The target is a DUF3850 domain-containing protein from Vibrionaceae.

Target sequence: MNNFTLHEVKIQSVHFTEILAGRKTHEVRLNDRNYQVGDCLNLKEIDDNGDYTGQEMNSQITHVLEGGQYGLAEGWCVLSLANTTPMQGIRLIGYLRDRLQENCDCTEAAYPLIEKAGCTTDDAKRTVEAGRCWVDEANHFLKKIGEGVA

Starting minibinder sequence: GRRFLRFFLSFFIFLEVQRQVADFLREIGFDDEEIDRFLSKILATMASQLEIVIGLSDKEEVKEFLREIRREYNLDSESSRFINEIERALS

Predicted complex (target, then binder):
């Protein structure tokens, strides 16, 4: 049985995006949680107001660089994070699906504003119809990926 | 404001990660035509929705948001080129 700890932490949207894009592979944190190699970091995205966006991801800690060296203050650490290709791929498809669904909801909510501006909603409705179909297609891909050996 | 930030971040994130999604689907056995259709349609849909949001937004607010994005993110050349195209369209 795996006894590793799951650490829930907040992350600003800009940093969440950099990890999601694969450019950022680390976190700099005060080590008040005794982070250990093998522990899981659950990154919950927050906006500029500190409110959760509803997006999150998990990454395993692969290395802990303790502070008191290289200009990193005592008590702080740098956490290296794993990002395997299958885990990243499933995460990215789910993220795109959720963003597309939200975009469709927001576009649909804008119909009264488009009408108030004197414009037809035909193009907006077309994008929502298409977007919801591609949400379904993304779910189809995720289901096929989950089909495997028990 | 904050409304078009959500639309733009969705599109920006898609641009940043679409190659990784394509690579993953290829690795697990989906064919290129299926992958390209899926990704190009999502991109086209999000781009159309972004155009709608920009059309409903104040030009100067959009420009200020784009300056914030340039300051806050490590943009690759494709993302930078996309932002340049938006800025040119607003001039």

All structures and binding outcomes here were computed, not measured.

The first design changed the binder's Phe7 to Met, Ile13 to Lys and Met46 to Phe. Incorporating these substitutions was predicted to reduce affinity, so the starting sequence remained the baseline. Met7 exchanged the target's Cys106 for Glu102, while Phe46 exchanged its Arg99 for Leu96. Lys13 formed a salt bridge with the target's Glu45 but gave up packing against Thr17 and Tyr95. The binder also lost the salt bridge from Arg6 to the target's Glu102 and the hydrogen bond from Ser10 to its Asn103. These losses along the first helix may have outweighed the new charge pair.

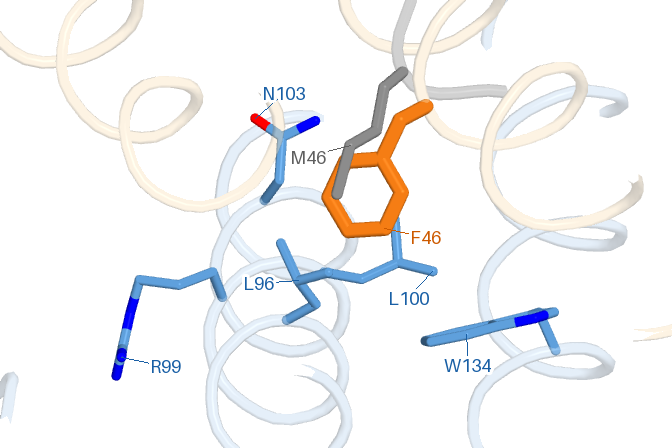
Met46 to Phe is shown near Leu96, Arg99 and Leu100, with the old side chain gray, the new one orange and the target's residues blue. Here and below, any dashes link polar atoms that lie close in one sampled model; a bond that most other predictions lack is treated as absent in the text.

With Val21 changed to Thr in the binder's first helix, the complex was predicted to be looser than the baseline. Valine had packed against the target's Leu92, and threonine touched both Leu92 and Ile93. The two side chains are similar in shape, but threonine brings a hydroxyl that probably suited these hydrocarbon neighbors poorly. The binder's Ser10 again lost its hydrogen bond.

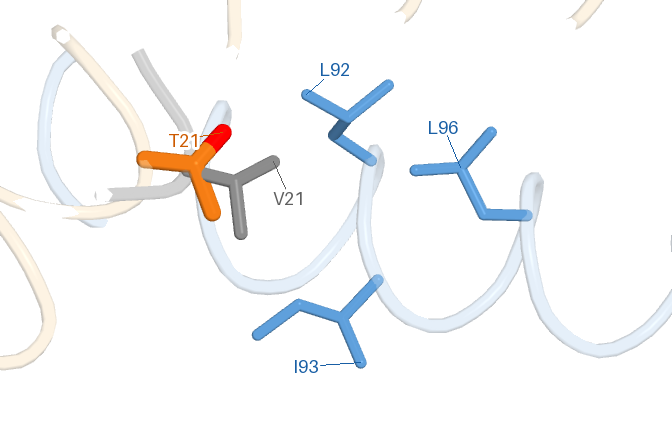
Val21 to Thr is shown with the target's Leu92, Ile93 and Leu96.

Next came Phe24 to Tyr and Phe38 to Glu, and the resulting binder was predicted to bind far more weakly. It could not be placed reliably on the target. In the baseline, Phe24 had lain against a largely nonpolar patch including the target's Pro86, Gly89, Ile90, Ile93 and Ile145. Phe38, on the second helix, had contacted the target's Trp134, Glu137, Ala138 and Phe141. A buried hydroxyl at the first site or a negative charge beside Glu137 could each have been costly.

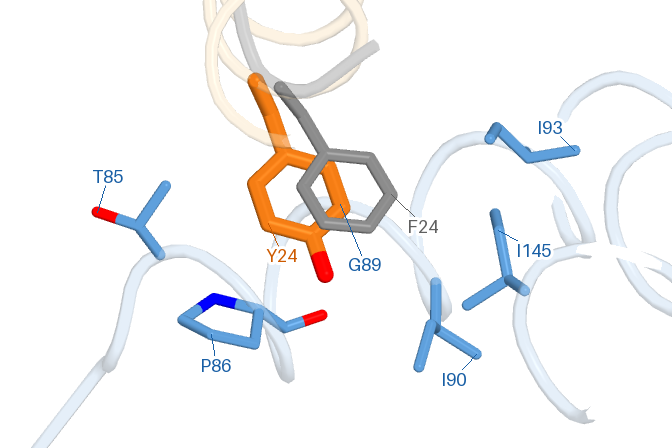
Phe24 to Tyr, overlaid on the earlier design's pose, is shown with the target's Pro86, Gly89, Ile90, Ile93 and Ile145.

Incorporating Phe14 to Tyr and Phe24 to Val lowered the predicted affinity. The binder's Phe14 had rested on the target's Leu96, whereas tyrosine found no lasting partner. Val24 reached only Gly89 of the broad patch the ring had covered, and Ser10 lost its hydrogen bond here too. Reduced nonpolar packing was the likely cause.

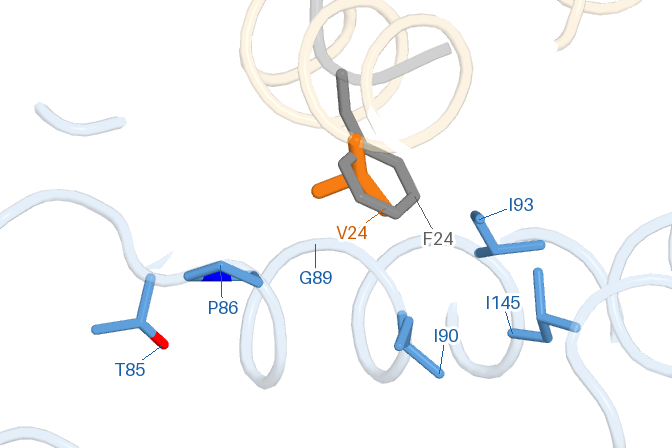
Phe24 to Val is shown with the target's Pro86, Gly89, Ile90, Ile93 and Ile145.

The complex bearing Ser10 to Trp, Glu16 to Tyr and Ile42 to Met was predicted to be far looser than the baseline. Its geometry was too uncertain to interpret. Tryptophan put a bulky ring where a small serine had bonded to the target's Asn103, and tyrosine could not reproduce Glu16's salt bridge to the target's Arg23. Methionine replaced a branched side chain seated against the target's Leu100 and Trp134. Any of these could have contributed.

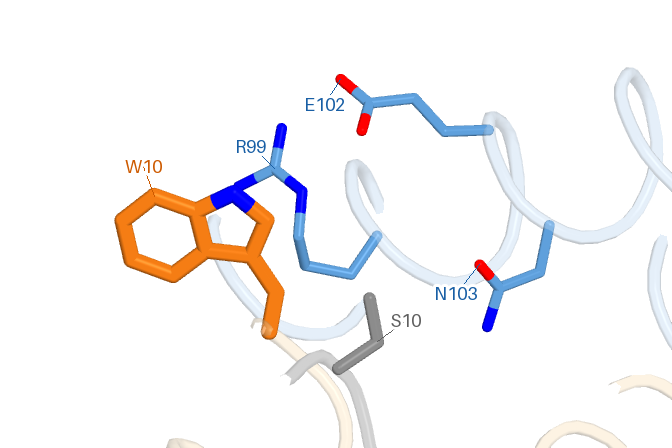
Ser10 to Trp is shown with the target's Arg99, Glu102 and Asn103.

Gln49 to Leu and Tyr73 to Gln were evaluated together, giving a weaker predicted binder with no dependable placement. Gln49, on the second helix, had touched the target's Asn103 and Thr127, while Tyr73, in a loop, had touched its Thr17. The design removed an amide at one site and an aromatic ring at the other, but the contacts did not reveal which mattered.

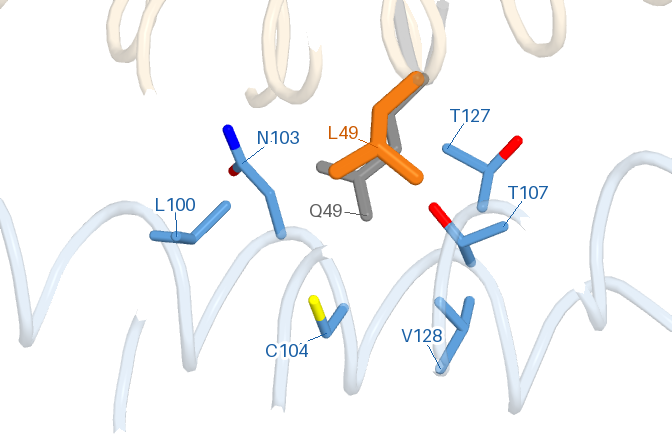
Gln49 to Leu is shown with the target's Leu100, Asn103, Thr107 and Thr127.

Incorporating Phe14 to Tyr, Phe38 to Leu and Tyr73 to Phe was expected to reduce affinity. The binding arrangement was again unresolved. Leucine kept position 38 nonpolar but offered no flat ring to the target's Trp134 and Phe141. The other substitutions added a hydroxyl near the target's Leu96 and removed one from the residue touching its Thr17, so lost aromatic packing was only one possible explanation.

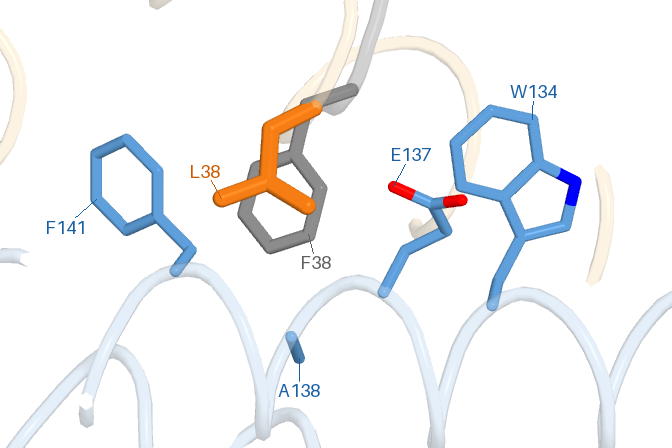
Phe38 to Leu is shown with the target's Trp134, Glu137, Ala138 and Phe141.

With Gln20 to Ser and Phe38 to Tyr, the modelled complex was looser than the baseline. No trustworthy structure emerged. Serine was probably too short to maintain Gln20's hydrogen bond to the backbone of the target's Ala21 or its packing against Leu92. Tyrosine preserved the ring at position 38, but its hydroxyl may have lacked room or a partner.

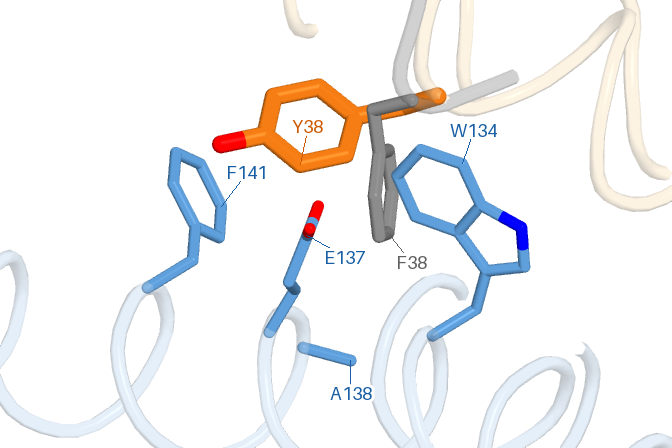
Phe38 to Tyr is shown with the target's Trp134, Glu137, Ala138 and Phe141.

Lys41 to Arg was evaluated alone, and the resulting binder was predicted to hold the target more tightly. Lysine had simply packed against the target's Trp134. Arginine kept that contact and added a backbone hydrogen bond with Trp134 and a salt bridge to the target's Glu137. The binder's Thr45 also gained a hydrogen bond to Trp134. Since the charge was unchanged, the benefit plausibly came from the reach and hydrogen-bonding capacity of the guanidinium group. This design became the baseline.

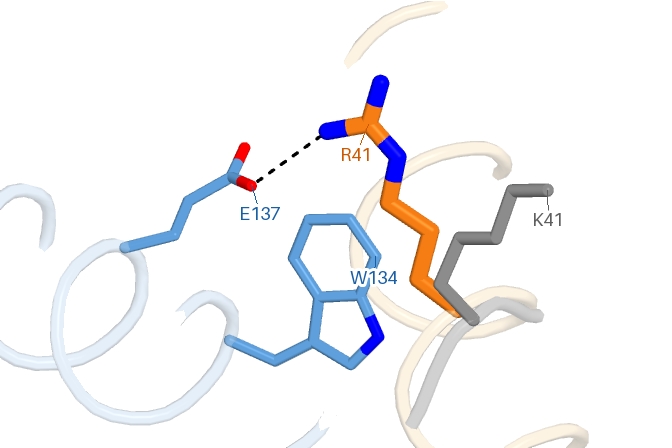
Lys41 to Arg is shown with the target's Trp134 and Glu137.

Incorporating Phe30 to Tyr, Thr45 to Glu and Glu72 to Leu sharply reduced the predicted affinity. The binder could no longer be positioned with confidence. Its loop residue Phe30 had packed against the target's Phe141 and Lys144, Thr45 had bonded to the target's Trp134, and Glu72 had lacked a stable partner. A charged Glu45 in the binder may have been hard to bury near Trp134, although the hydroxyl on Tyr30 was also a suspect.

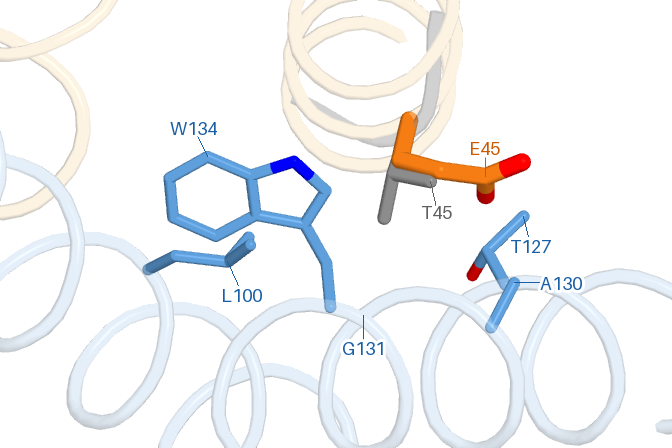
Thr45 to Glu is shown with the target's Leu100, Ala130, Gly131 and Trp134.

The complex bearing Phe24 to Leu and Gln49 to Leu was predicted to be much looser than the baseline, and its arrangement was uncertain. Leucine probably could not cover the target's surface from Pro86 to Ile145 as phenylalanine had. However, Leu49, which altered the contact with the target's Asn103 and Thr127, had also appeared in an earlier unfavorable design, so the blame could not be divided.

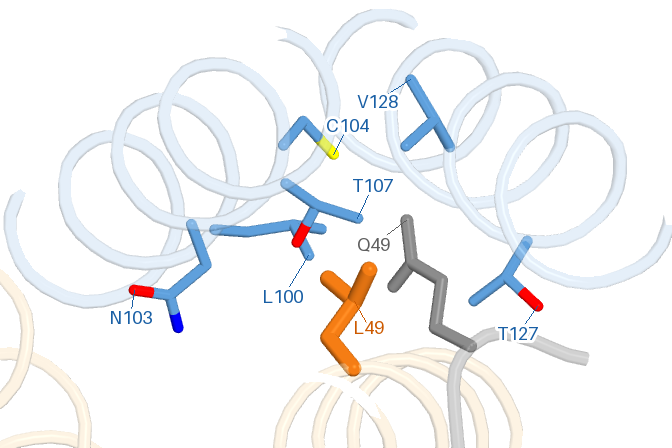
Gln49 to Leu is shown with the target's Asn103, Cys104, Thr127 and Val128.

The next design combined Phe38 to Ile with Glu72 to Asp and was a far weaker predicted binder. It yielded no reliable structure. The binder's Glu72 had made no persistent contact, whereas Phe38 had packed against the target's Glu137, Ala138 and Phe141. Replacing that ring with a short, branched side chain was the likelier cause, consistent with the other designs that changed it.

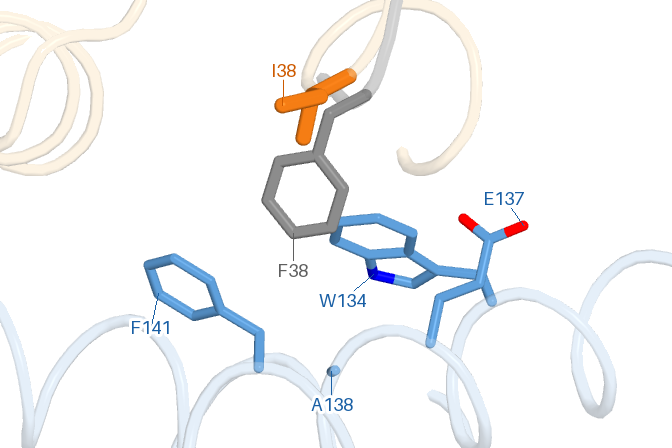
Phe38 to Ile is shown with the target's Trp134, Glu137, Ala138 and Phe141.

Incorporating Gln49 to Phe left the predicted affinity about the same. The ring retained the target's Asn103 and Thr127 and also reached Leu100, Cys104, Thr107 and Val128. The binder's first helix gained hydrogen bonds to the target's Ser13 and Tyr95, but lost its salt bridge to Glu102 and the packing of Val17 against the target's Leu96. Gains and losses apparently cancelled, showing that broader local contact need not improve the whole interface. The baseline kept Gln49.

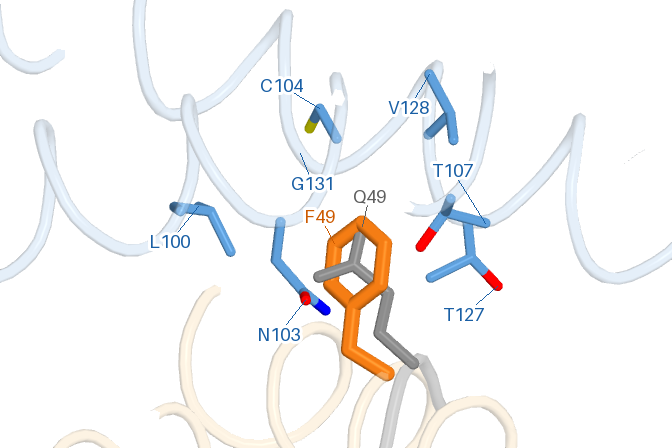
Gln49 to Phe is shown with the target's Leu100, Asn103, Cys104, Thr107, Thr127 and Val128.

With Ser10 to Lys, Glu16 to Ile and Phe24 to Leu, the computed complex was far looser than the baseline. No credible placement was found. Lysine replaced the serine bonded to the target's Asn103 and may have been repelled by its nearby Arg99. Isoleucine removed the charge that had paired with the target's Arg23, and leucine again shrank the side chain facing its Ile90 and Ile93.

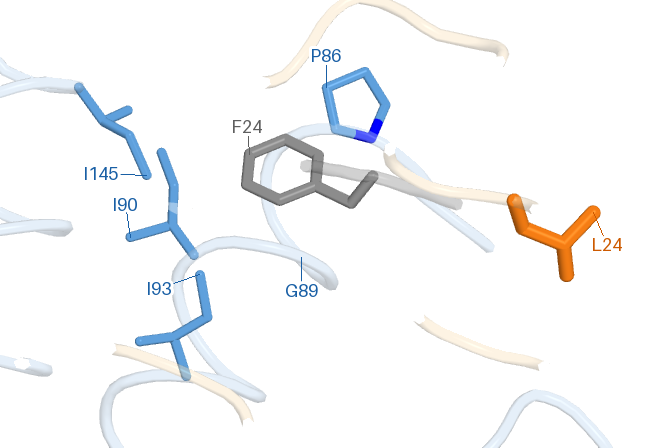
Phe24 to Leu, overlaid on the earlier design's pose, is shown with the target's Pro86, Gly89, Ile90, Ile93 and Ile145.

Glu72 to Arg, in the binder's third helix, was evaluated next, and predicted binding was about as tight as before. Arginine formed a salt bridge with the target's Asp48 where glutamate had lacked a partner, while the binder's Phe30 lost contact with the target's Lys144. A charge pair exposed to water often contributes little, which may have been the case here. The substitution was not kept.

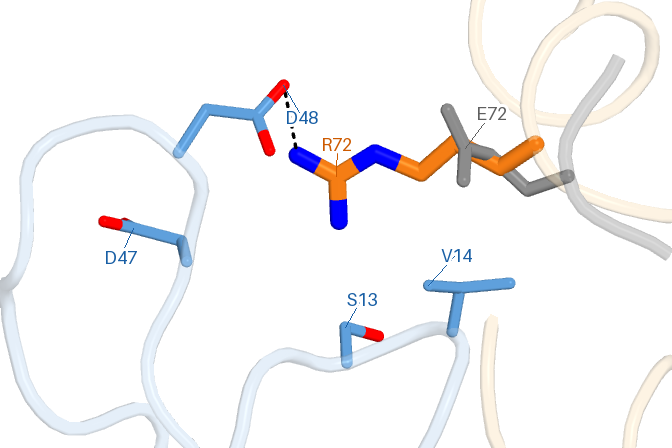
Glu72 to Arg is shown with the target's Ser13, Val14, Asp47 and Asp48.

Incorporating Asp31 to Ser and Met46 to Phe was predicted to boost affinity. Loop position 31 had no steady contact in either form. Phe46 kept methionine's contacts with the target's Arg99 and Leu100 and extended to Leu96. The binder's Phe24 and Ile28 shifted from the target's Ile145 to its Phe141, and Phe38 gained a backbone hydrogen bond with the target's Trp134. Better filling by Phe46 was plausible, but an indirect effect of Ser31 could not be excluded. Phe46 had also been in the first design, whose loss may therefore have come from its companions. Both substitutions joined the baseline.

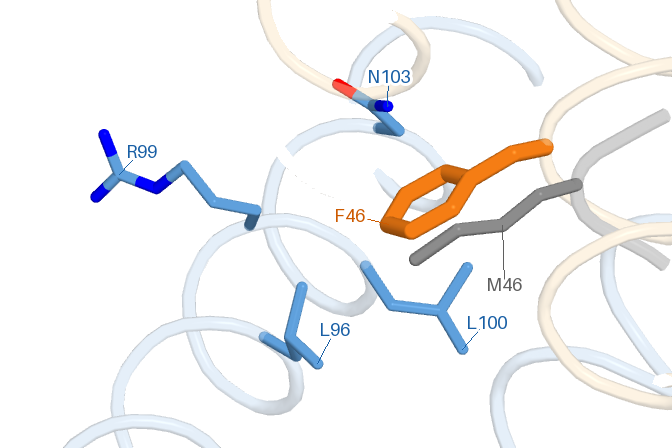
Met46 to Phe is shown with the target's Leu96, Arg99, Leu100 and Asn103.

The complex bearing Gln20 to Phe, Ile28 to Glu and Thr45 to Ile was predicted to be tighter than the baseline. Phe20 retained the target's Leu92 and added packing against Ala21. Glu28 touched the target's Ile145 instead of Phe141. Thr45 had by then been resting on the target's Leu100, and isoleucine lay against Ala130 and Gly131 instead. The binder's Phe24 and Leu25 also recovered contacts with the target's Ile145 and Ile93, respectively. Added nonpolar packing probably helped, though no substitution was isolated. All three were kept.

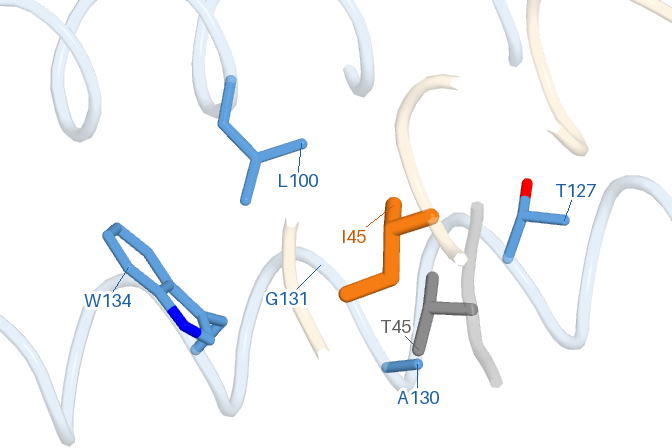
Thr45 to Ile is shown with the target's Leu100, Ala130, Gly131 and Trp134.

This last design was the best overall, with a confidently modelled interface and far stronger predicted binding than the start. It carried Phe20, Glu28, Ser31, Arg41, Ile45 and Phe46.

Final sequence: GRRFLRFFLSFFIFLEVQRFVADFLREEGFSDEEIDRFLSRILAIFASQLEIVIGLSDKEEVKEFLREIRREYNLDSESSRFINEIERALS

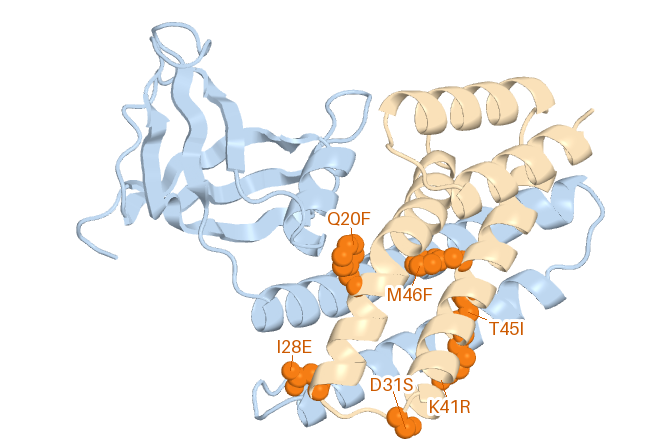
The final complex is shown with the target pale blue, the binder pale orange and the side chains that differ from the start as orange spheres.

Taken together, the predictions favored a nonpolar core presented by the binder's first two helices. Phenylalanine suited position 24, against the target's Gly89, Ile90 and Ile93, and position 38, against its Trp134, Ala138 and Phe141. Every design replacing either ring fared worse, although each carried other changes. The binder's Phe14 and Val21 supported this core at the target's Leu96 and Leu92, as did Phe30 at its Phe141. Phenylalanine at binder positions 20 and 46 and isoleucine at 45 were favored in combination with other substitutions.

Around that core, the predictions favored arginine at binder position 41, facing the target's Glu137, and were consistent with keeping a small hydrogen-bonding residue at position 10, facing its Asn103. A larger side chain at 49 or a positive charge at 72 brought no predicted gain. They argued for avoiding smaller side chains in place of the central rings, and hydroxyls or charges where the binder met the target's nonpolar patches.